# Mutations in a minibinder against a Burkholderiaceae cupin protein

The target is the (S)-ureidoglycine aminohydrolase cupin domain-containing protein from Burkholderiaceae.

Target sequence: MEQLTFERICKIDPTQLQENMSYPADEMLITGKPKRISRPLVDFEPSRPGVGFWEAEVGAWKFVYPSNRNEIFHVLEGTFSLESETTPQTEFSKGDTGVIPAGFSGTLRVTEAVRKIYVLLT

Starting binder sequence: SIVSMIKQFSPEDRKEAFKLLEKLQKIARKMKKENPEITPAQIFLKFVDEYPEEFFGYQYLLTKYFPAEDAEAAIVEMLRNV

Structure prediction before any mutation:
Amino acid sequence: MEQLTFERICKIDPTQLQENMSYPADEMLITGKPKRISRPLVDFEPSRPGVGFWEAEVGAWKFVYPSNRNEIFHVLEGTFSLESETTPQTEFSKGDTGVIPAGFSGTLRVTEAVRKIYVLLT
Amino acid sequence: SIVSMIKQFSPEDRKEAFKLLEKLQKIARKMKKENPEITPAQIFLKFVDEYPEEFFGYQYLLTKYFPAEDAEAAIVEMLRNV
């Protein structure tokens, strides 16, 4: 059981969360060999927002965001950008809040190792 | 393997996932027959553009049970082997 029950005020240490590590598939990779780590705090469900932490090393890859959720994120450290054929490159750095809409297809570029907190919504 | 991942689904989701997988594999084989040099990445992106209902239906089921990055890896691996 990876989910927490929030019965009291607490401070969350992301390093204590289960981590899911991956690399972009070679076919989707553009530059580097960026390790990606997600640390879910609350798993996403259609009736319940997901929340977690995500980080990635410098690099770039193509991706298609899941179609069953939108992401709101806030950058804690580093810099990355998103772009597609229909979306001009948009850069996000520490302190920025952004959205990745469901089904977004494009490129994610990390220019400075990035950490973000995310919220997943239908 | 993708088969072992799908076996973890509920019986109803498993049936639908195998149906969509077979349909996407058939589409991918046709794309390769028509363009033998097509890459798995190109097929993946054409699924988004030309077969969104099938693609996103399948992706939805995978991401219901697995992280998005694992679902992506499974789809690319399937296309690598068509």

Every structure and outcome here is a computer prediction, with nothing measured in the laboratory.

## Variant 1: Thr63→Ile

The starting binder is the first template, the best design so far, on which a mutation is made and judged. Its Thr63, in helix 4, rests against target Pro66 and hydrogen-bonds to Asn68 and, through its backbone, Arg69.

The variant's predicted affinity is lower than the template's, and its placement on the target is uncertain. Isoleucine's extra bulk or missing hydroxyl may be responsible.

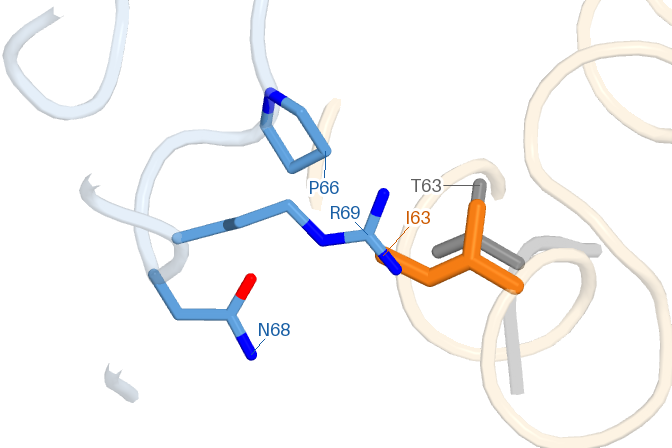
Thr63→Ile, with the old side chain gray, the new one orange, and target Pro66, Asn68 and Arg69 blue. Only one of the repeated predictions is pictured each time, with dashes for its possible hydrogen bonds; the text follows the consensus of the predictions, so the two can differ.

## Variant 2: Tyr60→Met

Binder Tyr60, also in helix 4, lies against target Asn68. With methionine here, predicted binding is down, and no reliable complex emerges. A side chain with a polar group may better suit this polar target loop.

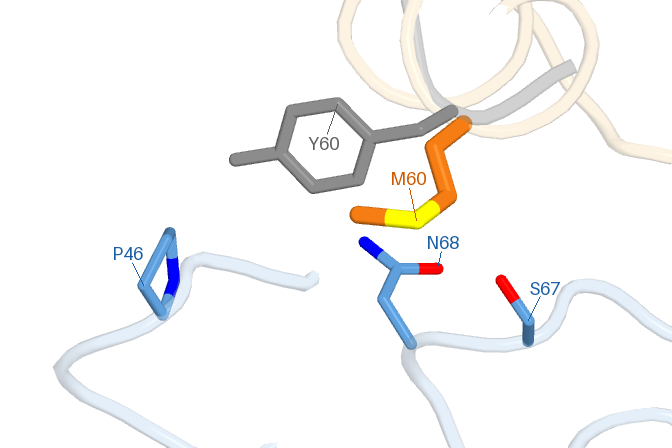
Tyr60→Met beside target Pro46, Ser67 and Asn68.

## Variant 3: Arg80→Ile

Binder Arg80, in helix 5, lies along target Glu27 and forms a salt bridge with it. If you substitute isoleucine, predicted binding goes down. The model cannot place the binder with confidence, plausibly because the charge pair is gone.

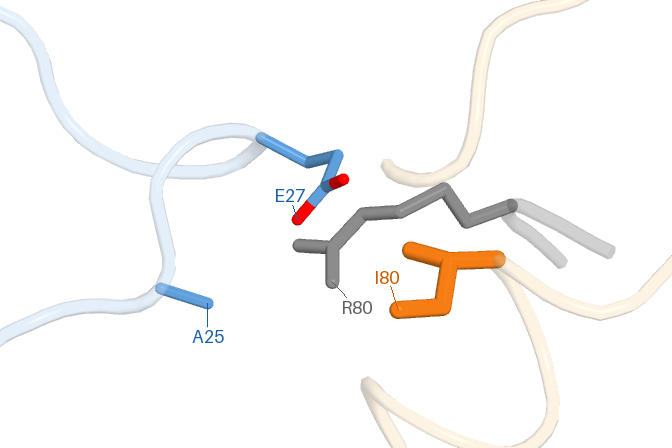
Arg80→Ile beside target Ala25 and Glu27.

## Variant 4: Gln59→Met

In helix 4, binder Gln59 hydrogen-bonds to the target backbone at Val64 and Ser67 and touches Pro66. Modeling suggests that with methionine the binder loses affinity. Its new contacts are uncertain, but methionine, though similar in length, probably cannot replace the amide's hydrogen bonds.

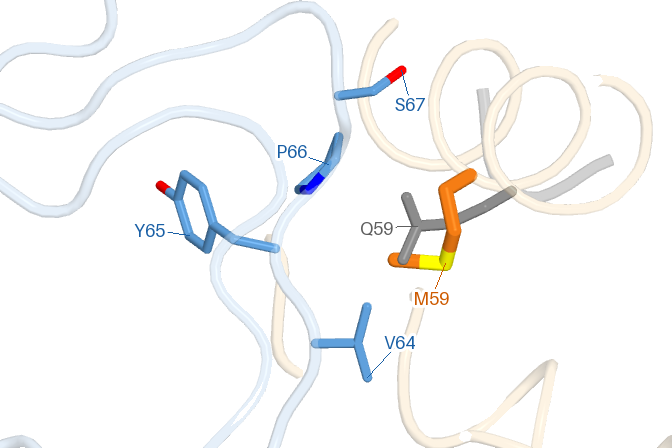
Gln59→Met beside target Val64, Tyr65, Pro66 and Ser67.

## Variant 5: Glu69→Met

Binder Glu69, in helix 5, touches target Ser22 and Arg36 and hydrogen-bonds to Trp54. Carrying methionine, the binder is predicted to bind less readily, with no well-defined docking position. A site offering an indole NH and a positive charge likely prefers a carboxylate.

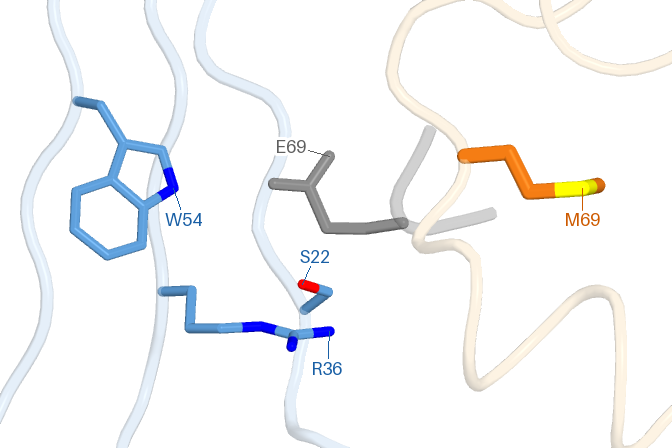
Glu69→Met, laid onto the template's pose, beside target Ser22, Arg36 and Trp54.

## Variant 6: Glu72→Gln

One turn along helix 5, binder Glu72 forms a salt bridge with target Arg36. The glutamine variant's computed affinity is lower than the template's, and its bound geometry is unresolved. Glutamine keeps the shape of glutamate, which suggests that the charged carboxylate matters.

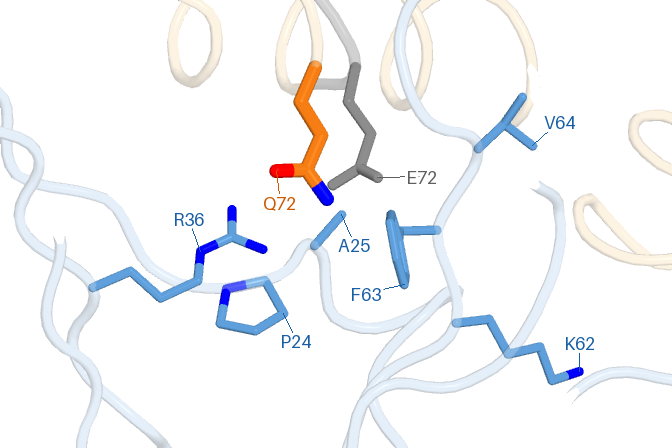
Glu72→Gln, laid onto the template's pose, with target residues including Arg36, Phe63 and Val64.

## Variant 7: Thr63→Ser

Serine keeps the hydroxyl of binder Thr63 but drops its methyl group, next to target Pro66, Asn68 and Arg69. Predicted binding is down against the template, and the interface cannot be described reliably. Since isoleucine also fares worse, the position may need both threonine's hydroxyl and its branched shape.

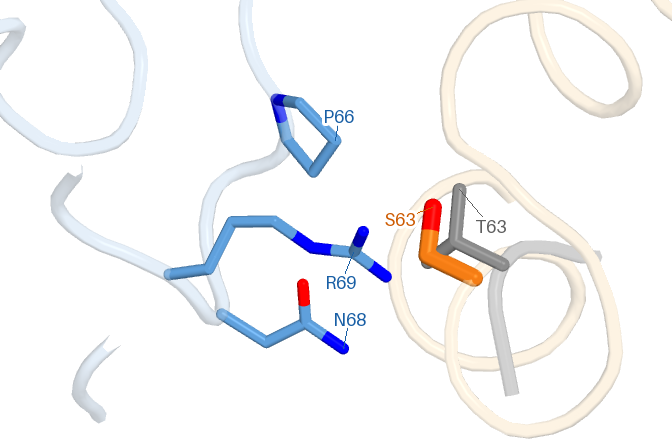
Thr63→Ser beside target Pro66, Asn68 and Arg69.

## Variant 8: Ala73→Asn

Binder Ala73, in helix 5, makes no consistent contact with the target. If you put asparagine here, predicted binding goes up sharply, and this variant becomes the template.

Asn73 hydrogen-bonds to the backbone of target Tyr23 and Ala25. An amide can both donate and accept, so it probably anchors the helix to a loop that alanine cannot engage.

Other contacts shift too. Target Arg36 trades its salt bridge with binder Glu72 for one with Glu69, while Glu72 now touches target Phe63 and hydrogen-bonds to the Val64 backbone. Binder Phe55 leaves target Val64, and binder Thr63 loses its hydrogen bond to target Asn68.

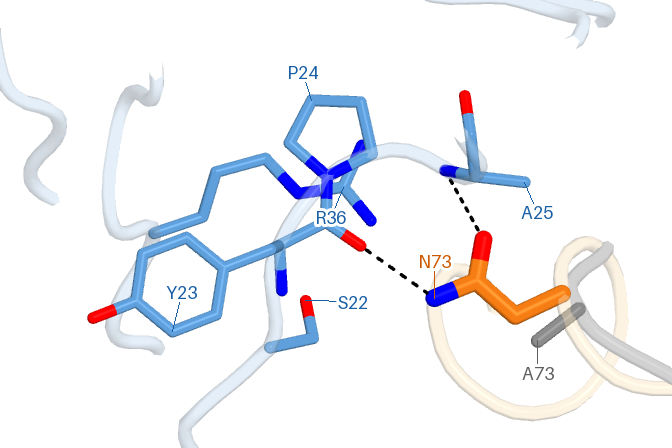
Ala73→Asn beside target Ser22, Tyr23, Pro24, Ala25 and Arg36.

## Variant 9: Pro40→Tyr

Binder Pro40, in helix 3, sits against target Glu27. Modeling suggests that tyrosine costs the binder much of its affinity. No dependable arrangement of the two chains results. The large ring may crowd the target, or proline may help shape the start of the helix.

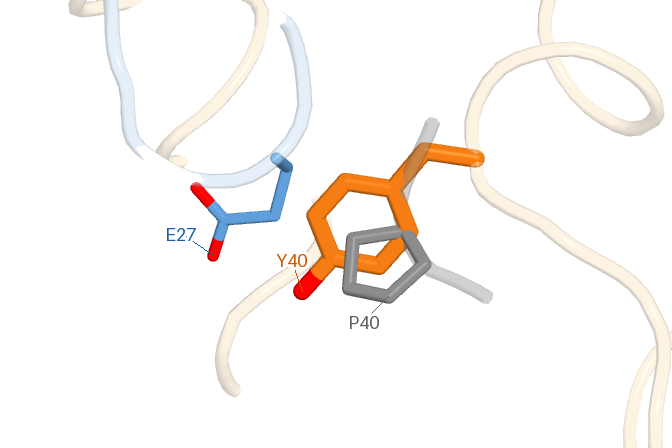
Pro40→Tyr beside target Glu27.

## Variant 10: Arg80→Met

In this template, binder Arg80 still forms its salt bridge with target Glu27. Given methionine, the binder is expected to bind far less readily, and where it sits becomes unclear. Neither a branched nor a flexible hydrophobic residue replaces arginine, pointing to charge as the likely requirement.

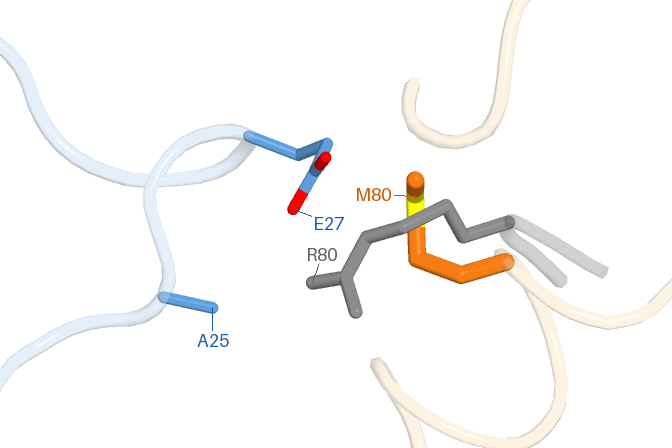
Arg80→Met beside target Ala25 and Glu27.

## Variant 11: Asn73→Asp

Binder Asn73 hydrogen-bonds to the target backbone at Tyr23 and Ala25. The aspartate variant's predicted affinity is far lower than the template's.

Asp73 only grazes those residues. The salt bridge from binder Glu69 to target Arg36 and the hydrogen bond from binder Glu72 to target Val64 also disappear, although binder Thr63 gains contacts with target Pro66 and Asn68. Aspartate cannot donate to a backbone carbonyl, and its charge may unsettle the neighboring glutamates.

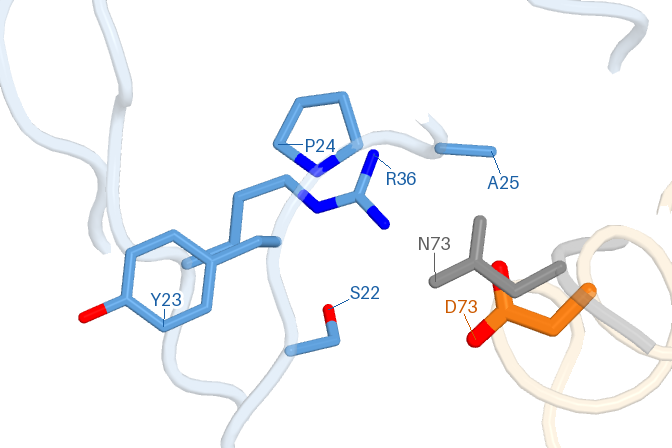
Asn73→Asp beside target Ser22, Tyr23, Pro24, Ala25 and Arg36.

## Variant 12: Glu72→Gln on the Asn73 template

Binder Glu72 now touches target Phe63 and hydrogen-bonds to the Val64 backbone. With glutamine, computed binding is down steeply, leaving no trustworthy picture of the complex. Glutamate is thus preferred even without its salt bridge, perhaps because a carboxylate accepts a backbone NH more strongly than an amide does.

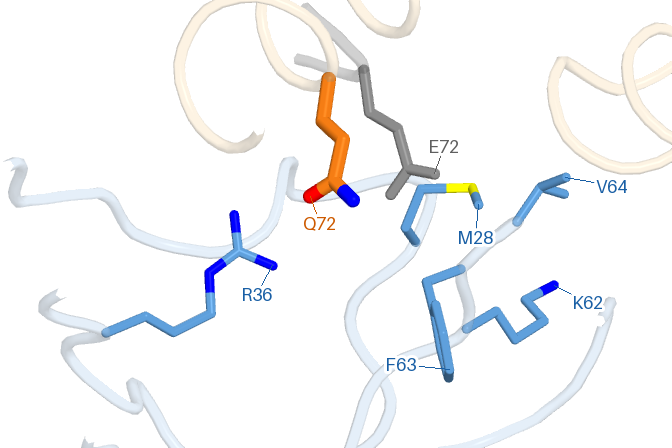
Glu72→Gln, laid onto the template's pose, with target residues including Lys62, Phe63 and Val64.

## Variant 13: Leu45→Tyr

Binder Leu45, in helix 3, only brushes target Val64 and Ser105. If you change it to tyrosine, predicted binding goes up, so Tyr45 joins Asn73 in the template.

The tyrosine settles against target Met28, Lys62 and Val64, while binder Ala41 eases away from target Glu27. The longer aromatic side chain probably covers nonpolar surface that leucine scarcely reaches.

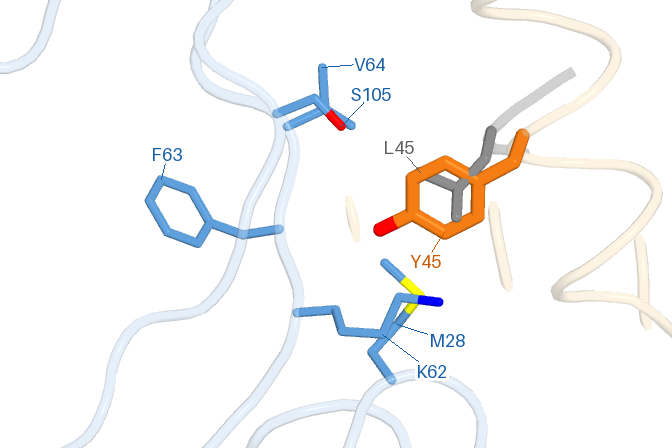
Leu45→Tyr beside target Met28, Lys62, Phe63, Val64 and Ser105.

## Variant 14: Pro67→Ser

Binder Pro67, in the loop between helices 4 and 5, touches target Asn20. Modeling suggests that with serine the binder roughly retains its affinity, and the template is unchanged. The serine has no lasting target contact, but binder Glu69 gains a hydrogen bond to target Ser22, which may compensate.

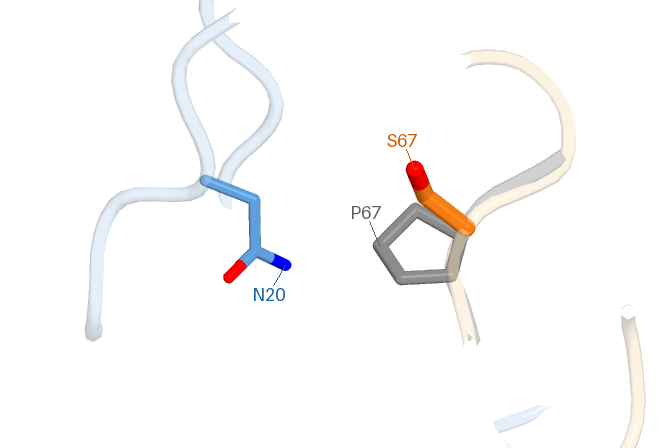
Pro67→Ser beside target Asn20.

## Variant 15: Tyr60→Asn

Binder Tyr60 still leans on target Asn68. With asparagine, the binder is predicted to bind more readily, and Asn60 is carried forward with Tyr45 and Asn73.

Asn60 keeps the Asn68 contact and hydrogen-bonds to both the backbone and side chain of target Ser67. Binder Thr63 gains a hydrogen bond to target Arg69, while binder Pro40 loses contact with target Glu27. Set beside the methionine result, this suggests that the loop rewards a short hydrogen-bonding group, and that removing the ring is not enough.

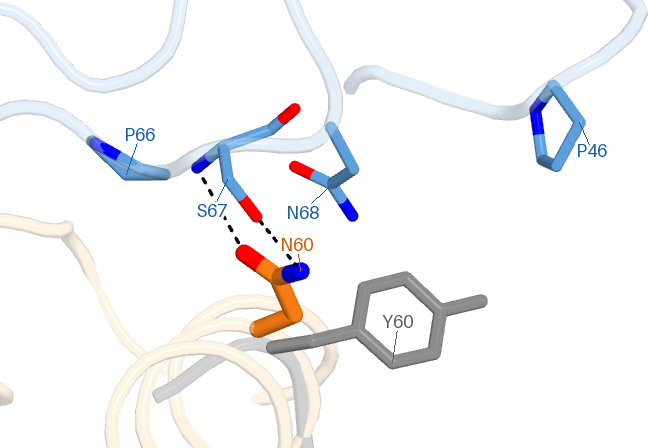
Tyr60→Asn beside target Pro46, Pro66, Ser67 and Asn68.

## Variant 16: Phe56→Leu

Binder Phe56, in helix 4, spans target Val64, Ser67 and Gly103. The leucine variant's modeled affinity is lower than the template's.

Leu56 reaches only Ser67. Binder Val48 also loses touch with target Val64, and binder Gln59 with target Pro66. The broad ring apparently fills a space that leucine cannot.

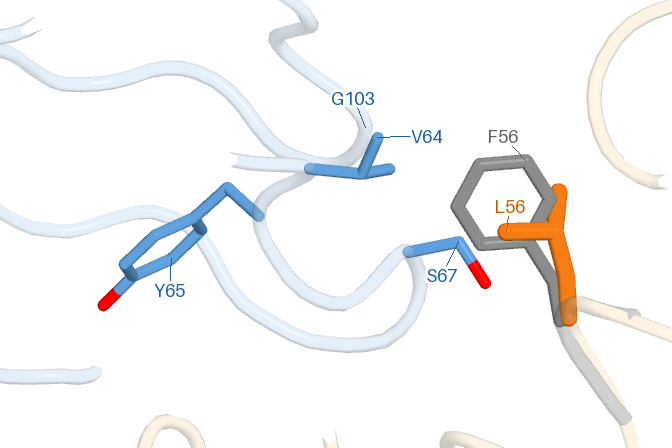
Phe56→Leu beside target Val64, Tyr65, Ser67 and Gly103.

## Variant 17: Ala41→Lys

Binder Ala41, in helix 3, now makes only glancing contact with target Glu27. With lysine, predicted binding is about flat, so the template stays.

Lys41 lies against target Glu27 and Lys62. Binder Arg80 adds contact with Glu27, while binder Val76 loses target Met28. No new salt bridge forms, and the gains and losses may simply cancel.

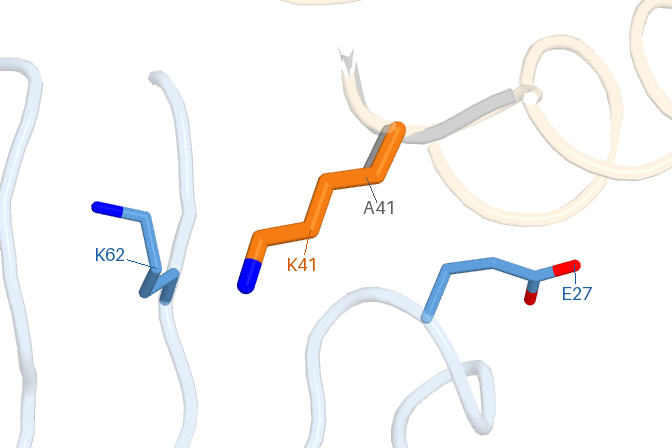
Ala41→Lys beside target Glu27 and Lys62.

## Variant 18: Ala41→Gly

Glycine removes the methyl group of binder Ala41, which skims target Glu27. If you make this mutation, predicted binding more or less stays put, and the template keeps alanine.

Gly41 is similarly marginal. Binder Pro40 regains target Glu27, and binder Val76 loses target Met28. Tolerance of both lysine and glycine suggests that this side chain contributes little.

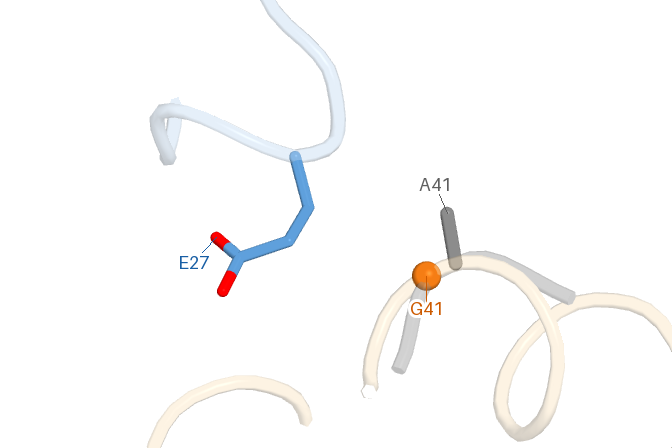
Ala41→Gly beside target Glu27.

## Variant 19: Gln59→Tyr

Binder Gln59 hydrogen-bonds to the backbone of target Val64 and touches Pro66. Modeling suggests that with tyrosine the binder keeps about the same affinity, and the template retains glutamine.

Tyr59 makes both contacts, and binder Phe56 gains one with target Pro66. Given the loss with methionine, hydrogen bonding seems to matter more here than size.

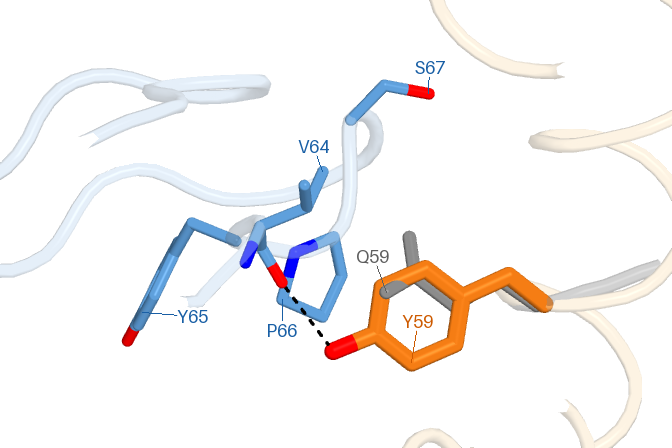
Gln59→Tyr beside target Val64, Tyr65, Pro66 and Ser67.

## Leu45→Tyr + Tyr60→Asn + Ala73→Asn

The best design of the series carries these three mutations and is predicted to bind far better than the starting binder, with a confidently modeled interface.

Final binder sequence: SIVSMIKQFSPEDRKEAFKLLEKLQKIARKMKKENPEITPAQIFYKFVDEYPEEFFGYQNLLTKYFPAEDAENAIVEMLRNV

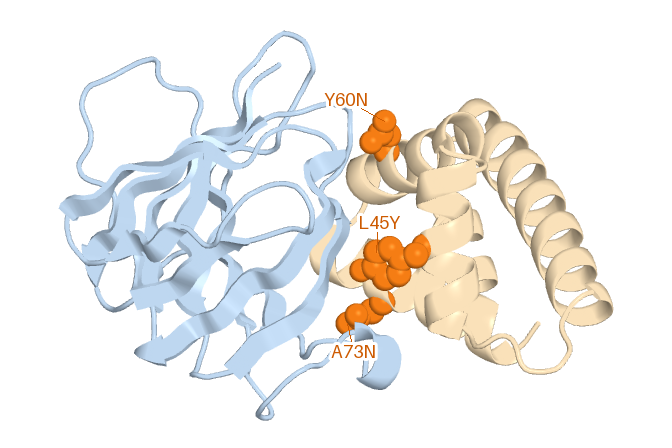
The final complex, with the target pale blue, the binder pale orange, and the side chains of Tyr45, Asn60 and Asn73 as orange spheres.

## What this target wants from a binder

The predictions favor side chains that hydrogen-bond to the target's backbone. Binder Asn73, whose introduction gives the largest gain, pairs with target Tyr23 and Ala25. Binder Asn60 engages target Ser67, while binder Glu72 and either glutamine or tyrosine at position 59 engage target Val64.

They also favor aromatic cover around target Met28 and Val64, supplied by binder Tyr45 and Phe56. Binder Phe44, Val48 and Val76 add nonpolar contacts there, although no variant tests them. Matching charges complete the interface, with binder Glu69 facing target Arg36 and binder Arg80 facing target Glu27. Threonine is preferred at binder position 63, beside target Arg69.

Binder positions 41 and 67 tolerate the substitutions tried. The predictions argue against aspartate at 73, glutamine at 72, tyrosine at 40 and leucine at 56, and against exchanging the polar or charged groups at 59, 60, 63, 69 and 80 for purely hydrophobic side chains.